Our target was an antibiotic biosynthesis monooxygenase from the Streptosporangiaceae.

Target sequence: MTVRVLLRYRGSEDEIGAAFHTISRKLQGTPGLLGSELWRDIGDSRAFVVSSEWTSREAFDTWERGPDHKATTQPLRPYHDSAGGRAFELVEVVAAYR

The binder was an antibody Fv, starting as: VH: EVKLVESEGGLVQPGSSMKFSCTASGFYFEYFDMAWVRQVPGKGLEWVANIEHYGSDTDYLDSLKSRFIISRDNAKNILYLQMSSLKSEDTATYYCARLNEAYYFDYWGQGTTLTVSS VL: DIVMTQSQKFMSTSVGDRVSVTCKASQNIKFLSAWYQQKPGQSPKALIYSTSNRLSGVPDRFTGSGSGTDFTLTINNVQSEDLAYFCQQYYDDKMTFGGGTKLEIK

The predicted pose of the binder on its target:
């Protein structure tokens, strides 16, 4: 079952966007990564979500435990939004329509 | 509600060993890197160690590497600090802290006091 | 290793004042990782992260600013009680704190 990983950020769109593109270029070809998106909250222009889609929980866990994870994600880490009780959200897609 | 509760402190002699535990609740412990930070009486804060959320990657204050071991049990939601060859300089209040992804400590325990004295 | 210096250990002030607590890095950094408040007998509490972002529930009378090596926590409308403020940085897999600044309320 595919999974989604959601991380929340706060800051300027230009800086967060540049960081997202830098990270996304490094992530191309990552085993199990199906894609990623940067979402801007319509009601709050400084609030953002990065949504990544993975083929499985194991694919994501393998990448996150790998040696390059911290260095690859560093450009976005200063913008991490501290709201809520989770560092990220990890969800399984149980149904979808297209 | 996020809670971090350190085990009881104590008075020990130089050269002794001691282990602190920190019980976490109110969040998904296995998703967060954790840390120990200490505060010497009348002085500032000093970082001791970090541990990655999987438990496999650790970083230490260089002067403490040979004597202190950070570890975690994700099944029990417990963070540990094993301290050996204790010195009077290790006298401090020790805080369990949660490490935020932006590399700061967003939640702290109440602290537990270690006194190393002959 | 990076050194974080808070040159003023004590600052005298009065309730309602505006004060600036400073923190200087030993080399250029893009963001100061955090500012903490510590009240007597309590653990530290994060106020500001990544130079200027207030944490949820932190009053807007606290503002963070700075760049390069010089960073400032500005406190408007100082409240009662002796309070301590610490800066903190992550650099090269290590965490460092400033020495702290204590407000002495007259």
């Amino acid at each position: 079952m595919t999974v989604r990983v959601l991380l929340r950020y706060r800051g300027s769109e230009d800086e967060i966007g540049a960081a997202f593109h830098t990270i996304s270029r490094k992530l191309q070809g990552t085993p199990g990564l199906l894609g990623s998106e940067l979402w801007r909250d319509i009601g709050d222009s400084r609030a953002f979500v990065v949504s990544s889609e993975w083929t499985s929980r194991e694919a994501f866990d393998t990448w996150e435990r790998g040696p390059d994870h911290k260095a690859t994600t560093q450009p976005l880490r200063p913008y991490h939004d501290s709201a809520g009780g989770r560092a990220f959200e990890l969800v399984e897609v149980v149904a979808a329509y297209r | 509600e996020v809670k971090l509760v350190e085990s009881e402190g104590g008075l020990v002699q130089p050269g002794s060993s001691m282990k602190f535990s920190c019980t976490a609740s109110g969040f998904y412990f296995e998703y967060f890197d954790m840390a120990w930070v200490r505060q010497v009486p009348g002085k500032g804060l000093e970082w001791v160690a970090n541990i990655e959320h999987y438990g496999s990657d650790t970083d230490y204050l260089d002067s403490l590497k040979s004597r202190f071991i950070i570890s975690r049990d994700n099944a029990k939601n417990i963070l540990y600090l094993q301290m050996s060859s204790l010195k009077s300089e290790d006298t401090a209040t020790y805080y369990c802290a949660r490490l935020n992804e932006a590399y700061y400590f967003d939640y702290w325990g109440q602290g537990t006091t270690l006194t190393v004295s002959s | 290793d990076i050194v974080m210096t808070q040159s003023q250990k004590f600052m005298s002030t009065s309730v309602g004042d505006r004060v600036s607590v400073t923190c200087k890095a030993s080399q250029n950094i893009k963001f100061l990782s955090a500012w903490y408040q510590q009240k007597p007998g309590q653990s530290p509490k994060a106020l500001i992260y990544s130079t200027s972002n207030r944490l949820s529930g932190v009053p807007d009378r606290f503002t963070g600013s700075g760049s390069g090596t010089d960073f400032t926590l500005t406190i408007n409308n100082v409240q009662s009680e002796d309070l301590a403020y610490f800066c903190q940085q992550y650099y090269d897999d290590k965490m460092t704190f400033g020495g702290g600044t204590k407000l002495e309320i007259k």

The site spanned helical residues, including E64, R65, K70 and R77 through Y79, and neighbouring loop and strand residues, including R10, H80 and R86 through F88. Target residues appear without a prefix; H: and L: mark the antibody's heavy and light chains, each numbered sequentially. All structures and binding effects came from evaluating modelled interfaces, and none was measured. Each variant was built on, and compared with, the best design so far, the incumbent.

We began with H:Y54N and H:E101L, which, put simply, made the binder stick much more tightly in the prediction. In CDR-H2, asparagine kept tyrosine's hydrogen bond to E64 with less bulk. In CDR-H3, leucine gave up the salt bridge and backbone hydrogen bond to R77 but still lay against H80 and A87, a patch that perhaps suited a nonpolar side chain. Both changes were carried forward.

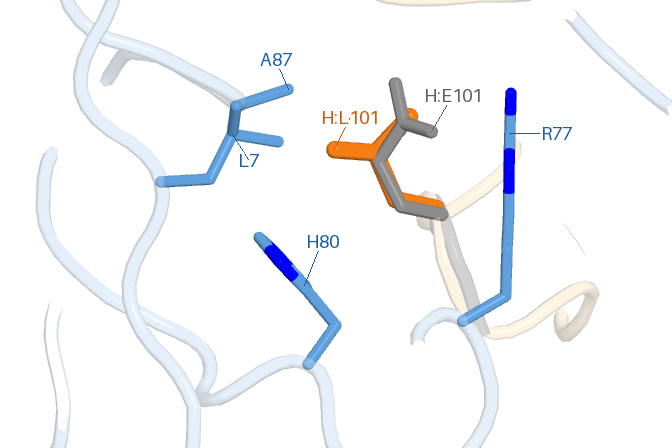
H:E101L beside R77, H80 and A87, with the old side chain gray, the new one orange and the target blue. Each close-up shows one of several predicted models, with close polar atoms joined by dashes; some don't hold up in repeat predictions, and the text doesn't count them.

For H:A102Q with H:Y103E, the predicted outcome was a large loss. In CDR-H3, the alanine had skimmed R77, P78 and H80, while the tyrosine leaned on R77. The variant could not be placed reliably, so crowding or the missing ring remained guesses.

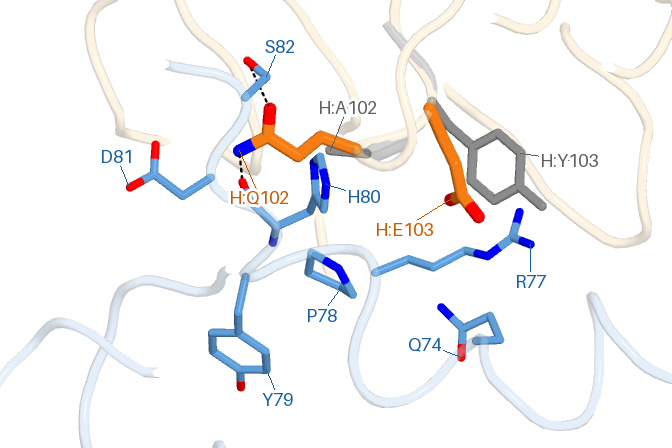
H:A102Q and H:Y103E with the target stretch from R77 to S82.

After H:F32E and L:N53R, modelled binding moved upward. In CDR-H1, glutamate traded phenylalanine's contacts with G85 and R86 for a hydrogen bond to the A87 backbone. In CDR-L2, where asparagine had made no lasting contact, arginine reached Y79 and bonded to the R10 backbone, despite the nearby positive R46. Either new bond could have helped, and this became the incumbent.

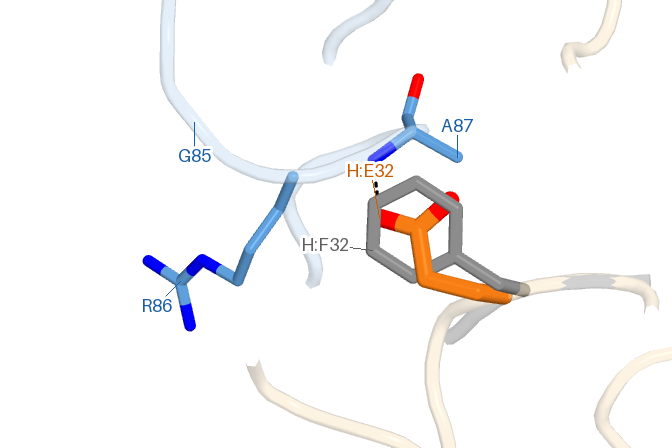
H:F32E beside G85, R86 and A87.

With H:E52Q, H:L101Y and L:R53K, the binder appeared, by prediction, to hold less tightly. Glutamine preserved the hydrogen bond to H69. Tyrosine reached L7 and R77 but left A87, and lysine kept the R10 bond but left Y79. Those departures may have mattered, and the incumbent stayed.

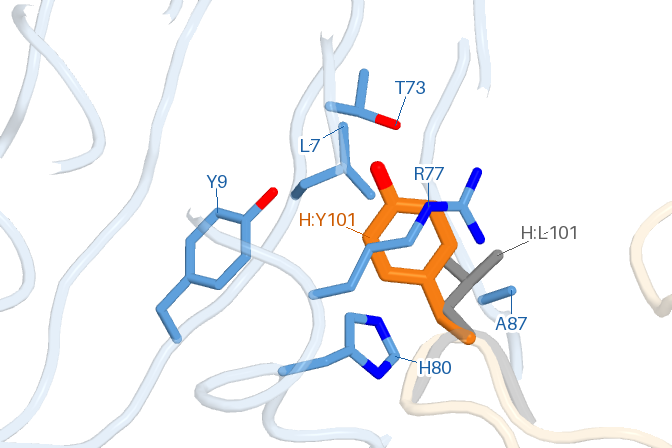
H:L101Y among L7, R77, H80 and A87.

As for H:D106E and L:Y91S, predicted binding was essentially unaffected. Neither original residue, in CDR-H3 or CDR-L3, had engaged the target consistently. The longer glutamate only grazed S82 and the serine stayed clear, so little changed, and neither was kept.

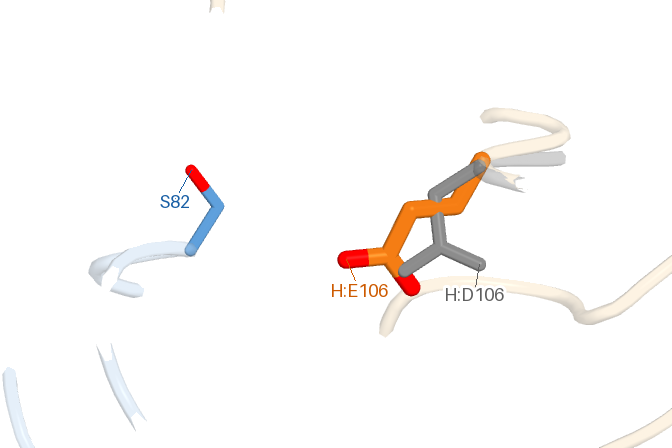
H:D106E near S82.

H:D57L with L:Y90H left the binder sticking about as before in the model. Leucine forfeited a CDR-H2 salt bridge to K70, but H:E52 formed one, possibly compensating. Histidine, like the tyrosine before it, merely brushed Q74. The incumbent stood.

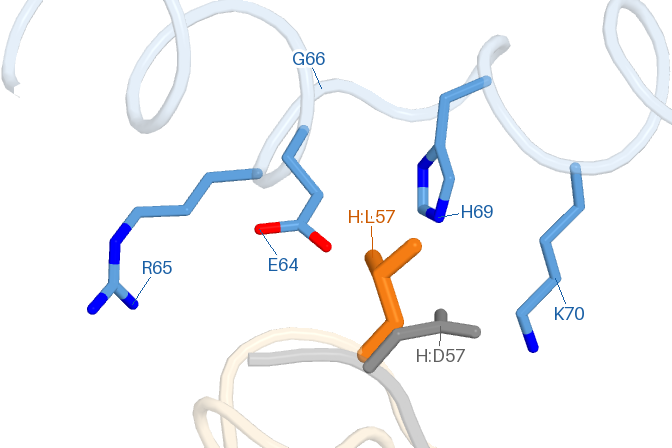
H:D57L near E64, R65, H69 and K70.

The computed result of H:Y28T and L:F31G was a heavy loss. Threonine scarcely reached R86, where tyrosine had rested. Glycine, having no side chain, abandoned the CDR-L1 contact with P78 and Y79. Removing both rings probably left too little surface against the target.

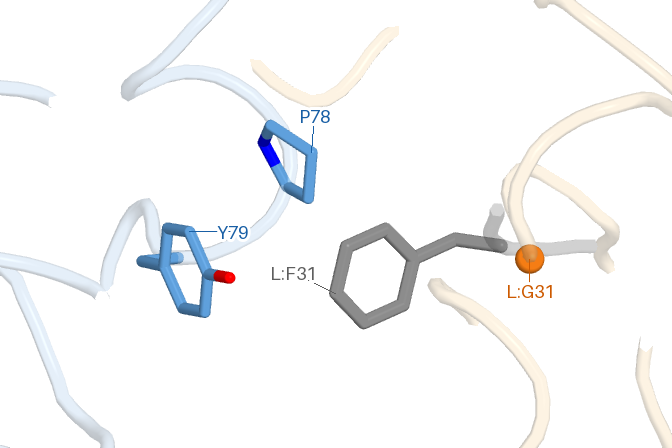
L:F31G beside P78 and Y79.

Following H:S56Y, H:N100D and L:F31M, predicted binding rose. Tyrosine offered R65 a broader face than serine had. Aspartate hydrogen-bonded to H80, which asparagine had only skirted, and flexible methionine preserved phenylalanine's contacts with P78 and Y79. The credit could not be divided, and all three joined the incumbent.

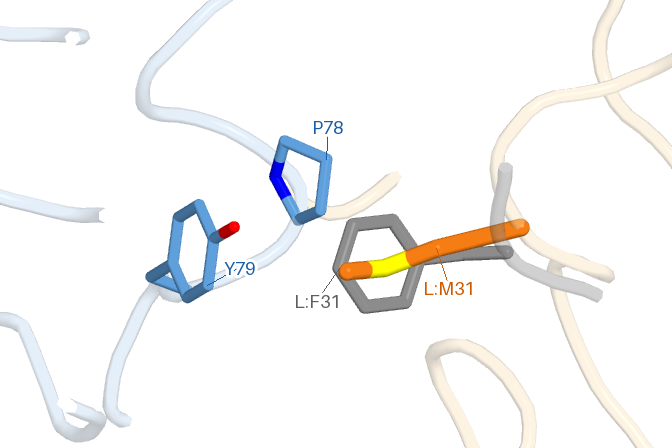
L:F31M beside P78 and Y79.

With H:Y31Q, H:Y56Q and H:L101T, the modelled grip looked far weaker. At H:31, glutamine kept F88 but lost R86; at H:56, it still met R65, though without a ring. Threonine touched R77 and H80 but, like tyrosine earlier, missed A87, suggesting that leucine's shape fitted that spot better.

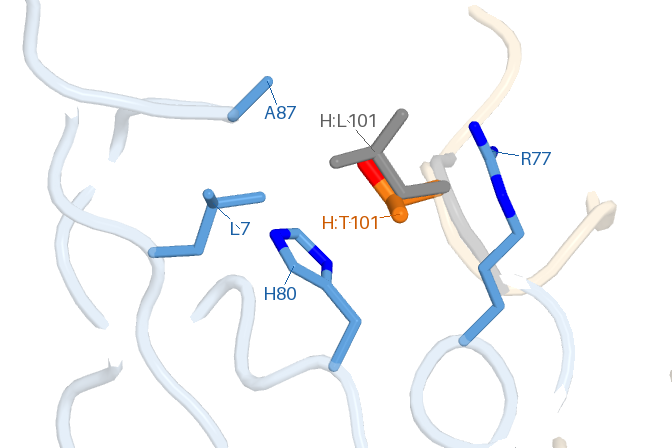
H:L101T among L7, R77, H80 and A87.

When it came to H:Y31W and H:N54H, predicted binding suffered. Tryptophan stayed with F88 but exchanged R86 for L90. Histidine lay against E64 and R65 without asparagine's hydrogen bond to E64. Extra bulk apparently did not repay the lost interactions.

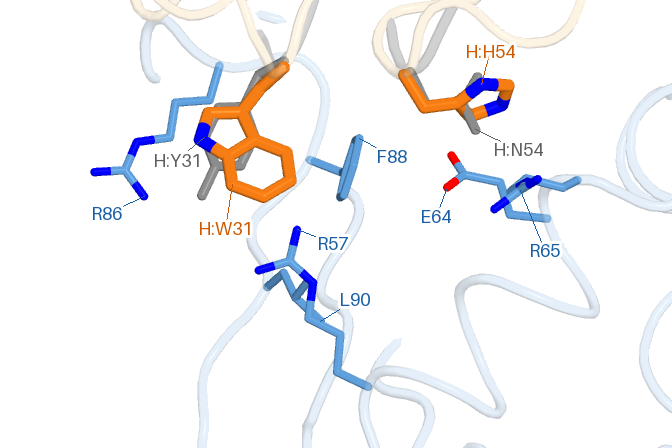
H:Y31W and H:N54H with E64, R65, R86, F88 and L90.

H:E52Y with H:D100H made the modelled binder stick much less tightly. Tyrosine lost glutamate's hydrogen bond to H69 and settled against K70. Histidine lay beside H80 and S82, bonding to the D81 backbone instead of H80, while H:N54 lost its bond to E64. Removing two acids near this arginine- and lysine-rich surface may also have hurt.

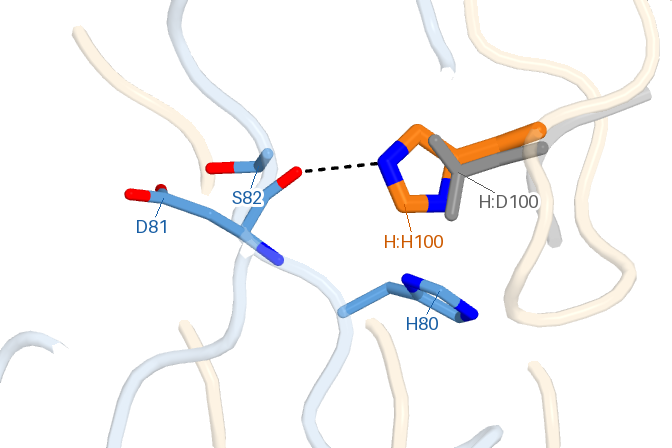
H:D100H beside H80, D81 and S82.

For L:S50R and L:R53K, the predicted outcome was a loss. Serine had nestled against P78 and bonded to its backbone; the much longer arginine met Y79 instead. Lysine lost the R10 backbone bond and sat near that residue's positive charge. H:L101 and H:Y103 also lost their bonds to R77, suggesting a wider disturbance.

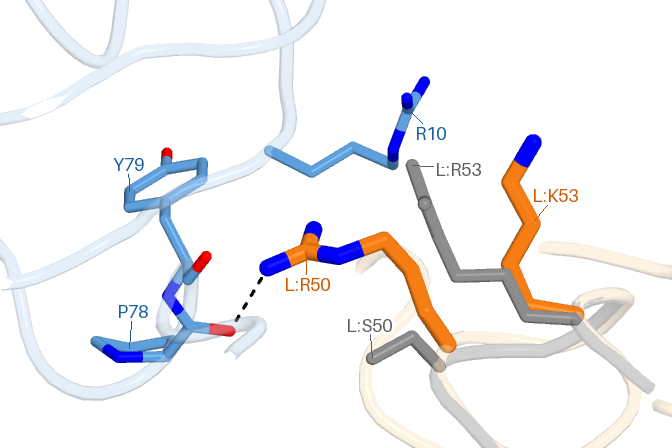
L:S50R and L:R53K near R10, P78 and Y79, with the old binder overlaid on the new pose.

After H:Y31L and L:R53K, modelled binding moved sharply downward. Leucine retained F88 but lost R86, as glutamine and tryptophan had. Lysine this time reproduced arginine's contacts, which cast suspicion on the tyrosine's removal without proving it responsible.

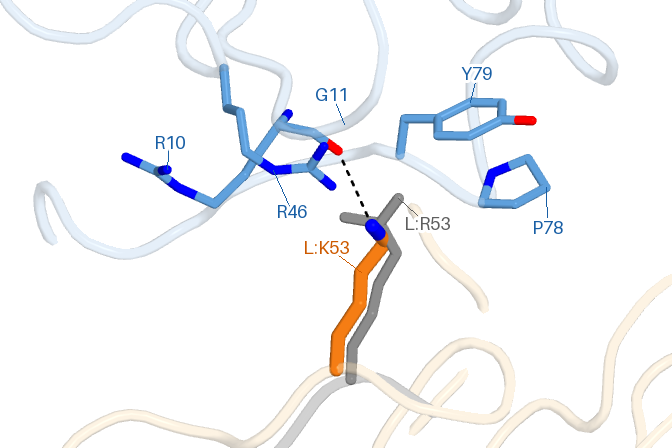
L:R53K near R10, R46 and Y79.

With H:Y56D and L:D93H, the binder was predicted to hold far less tightly. Aspartate replaced the ring's contact with R65 by a salt bridge, while histidine surrendered the CDR-L3 salt bridge to K70. H:E52 took up K70, but H:N54 lost E64 and L:M31 lost Y79. The new charge pairs seemingly could not cover these losses.

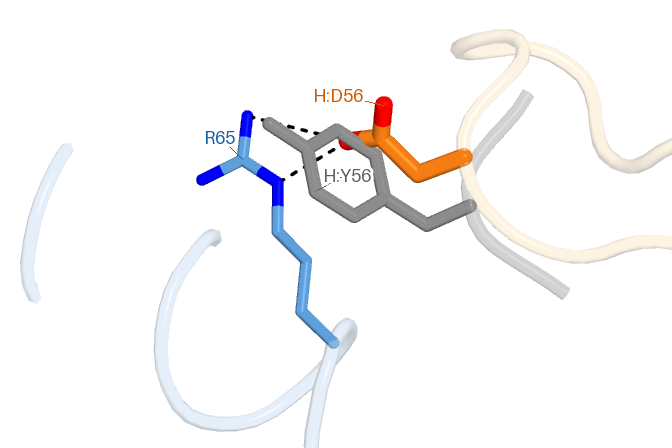
H:Y56D beside R65.

On H:Y28T, H:Y56S and L:R53N, predicted binding worsened. Threonine hydrogen-bonded to R86 in place of the ring's contact, serine still touched R65, and asparagine let go of R10. Each shortened a side chain, plausibly thinning the interface.

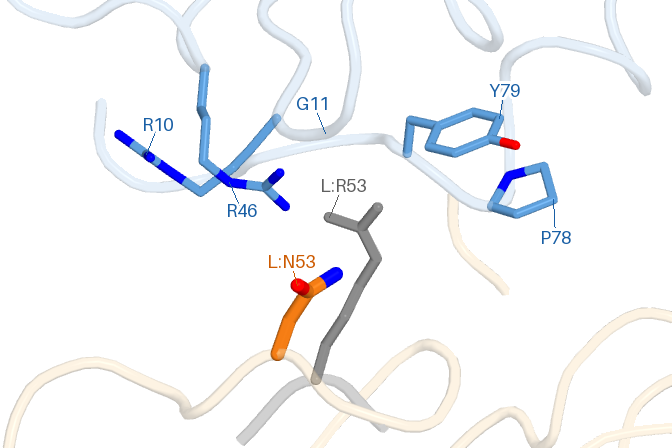
L:R53N near R10, R46 and Y79.

The best design overall therefore carried H:F32E, H:Y54N, H:S56Y, H:N100D, H:E101L, L:F31M and L:N53R. It was predicted to bind far better than the start, with a confidently modelled interface.

Final sequence: VH: EVKLVESEGGLVQPGSSMKFSCTASGFYFEYEDMAWVRQVPGKGLEWVANIEHNGYDTDYLDSLKSRFIISRDNAKNILYLQMSSLKSEDTATYYCARLDLAYYFDYWGQGTTLTVSS VL: DIVMTQSQKFMSTSVGDRVSVTCKASQNIKMLSAWYQQKPGQSPKALIYSTSRRLSGVPDRFTGSGSGTDFTLTINNVQSEDLAYFCQQYYDDKMTFGGGTKLEIK

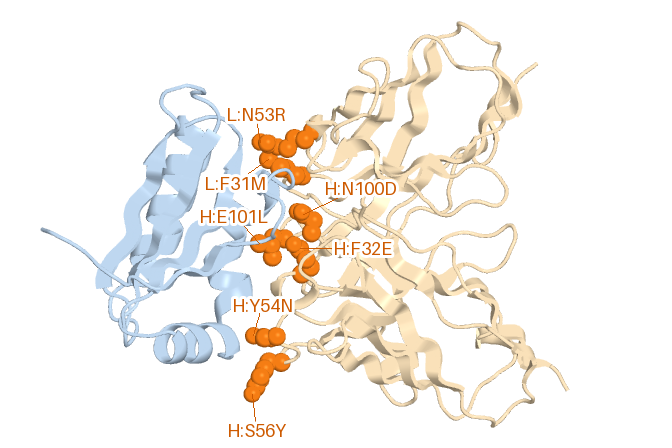
The final complex, with the target pale blue, the binder pale orange and side chains differing from the start as orange spheres.

So what did this target want? Changes always came in groups, making single-position preferences inferences. The predictions favored tyrosines against the target's arginines: H:28 and H:31 at R86, H:56 at R65 and H:103 at R77. They favored medium-sized nonpolar side chains at H:101, against H80 and A87, and L:31, against P78 and Y79, with small residues at H:102 and L:50 beside P78.

Around these, they favored hydrogen bonds from H:E32 to the A87 backbone, H:E52 to H69, H:N54 to E64, H:D100 to H80 and L:R53 to the R10 backbone. Acidic partners suited K70, though H:D57 appeared replaceable.

The predictions argued against removing those tyrosines, crowding P78 with long side chains, stripping L:31 to glycine, or swapping those hydrogen bonds for bulk. Nor was a salt bridge automatically an asset: the largest predicted gain came with giving one up.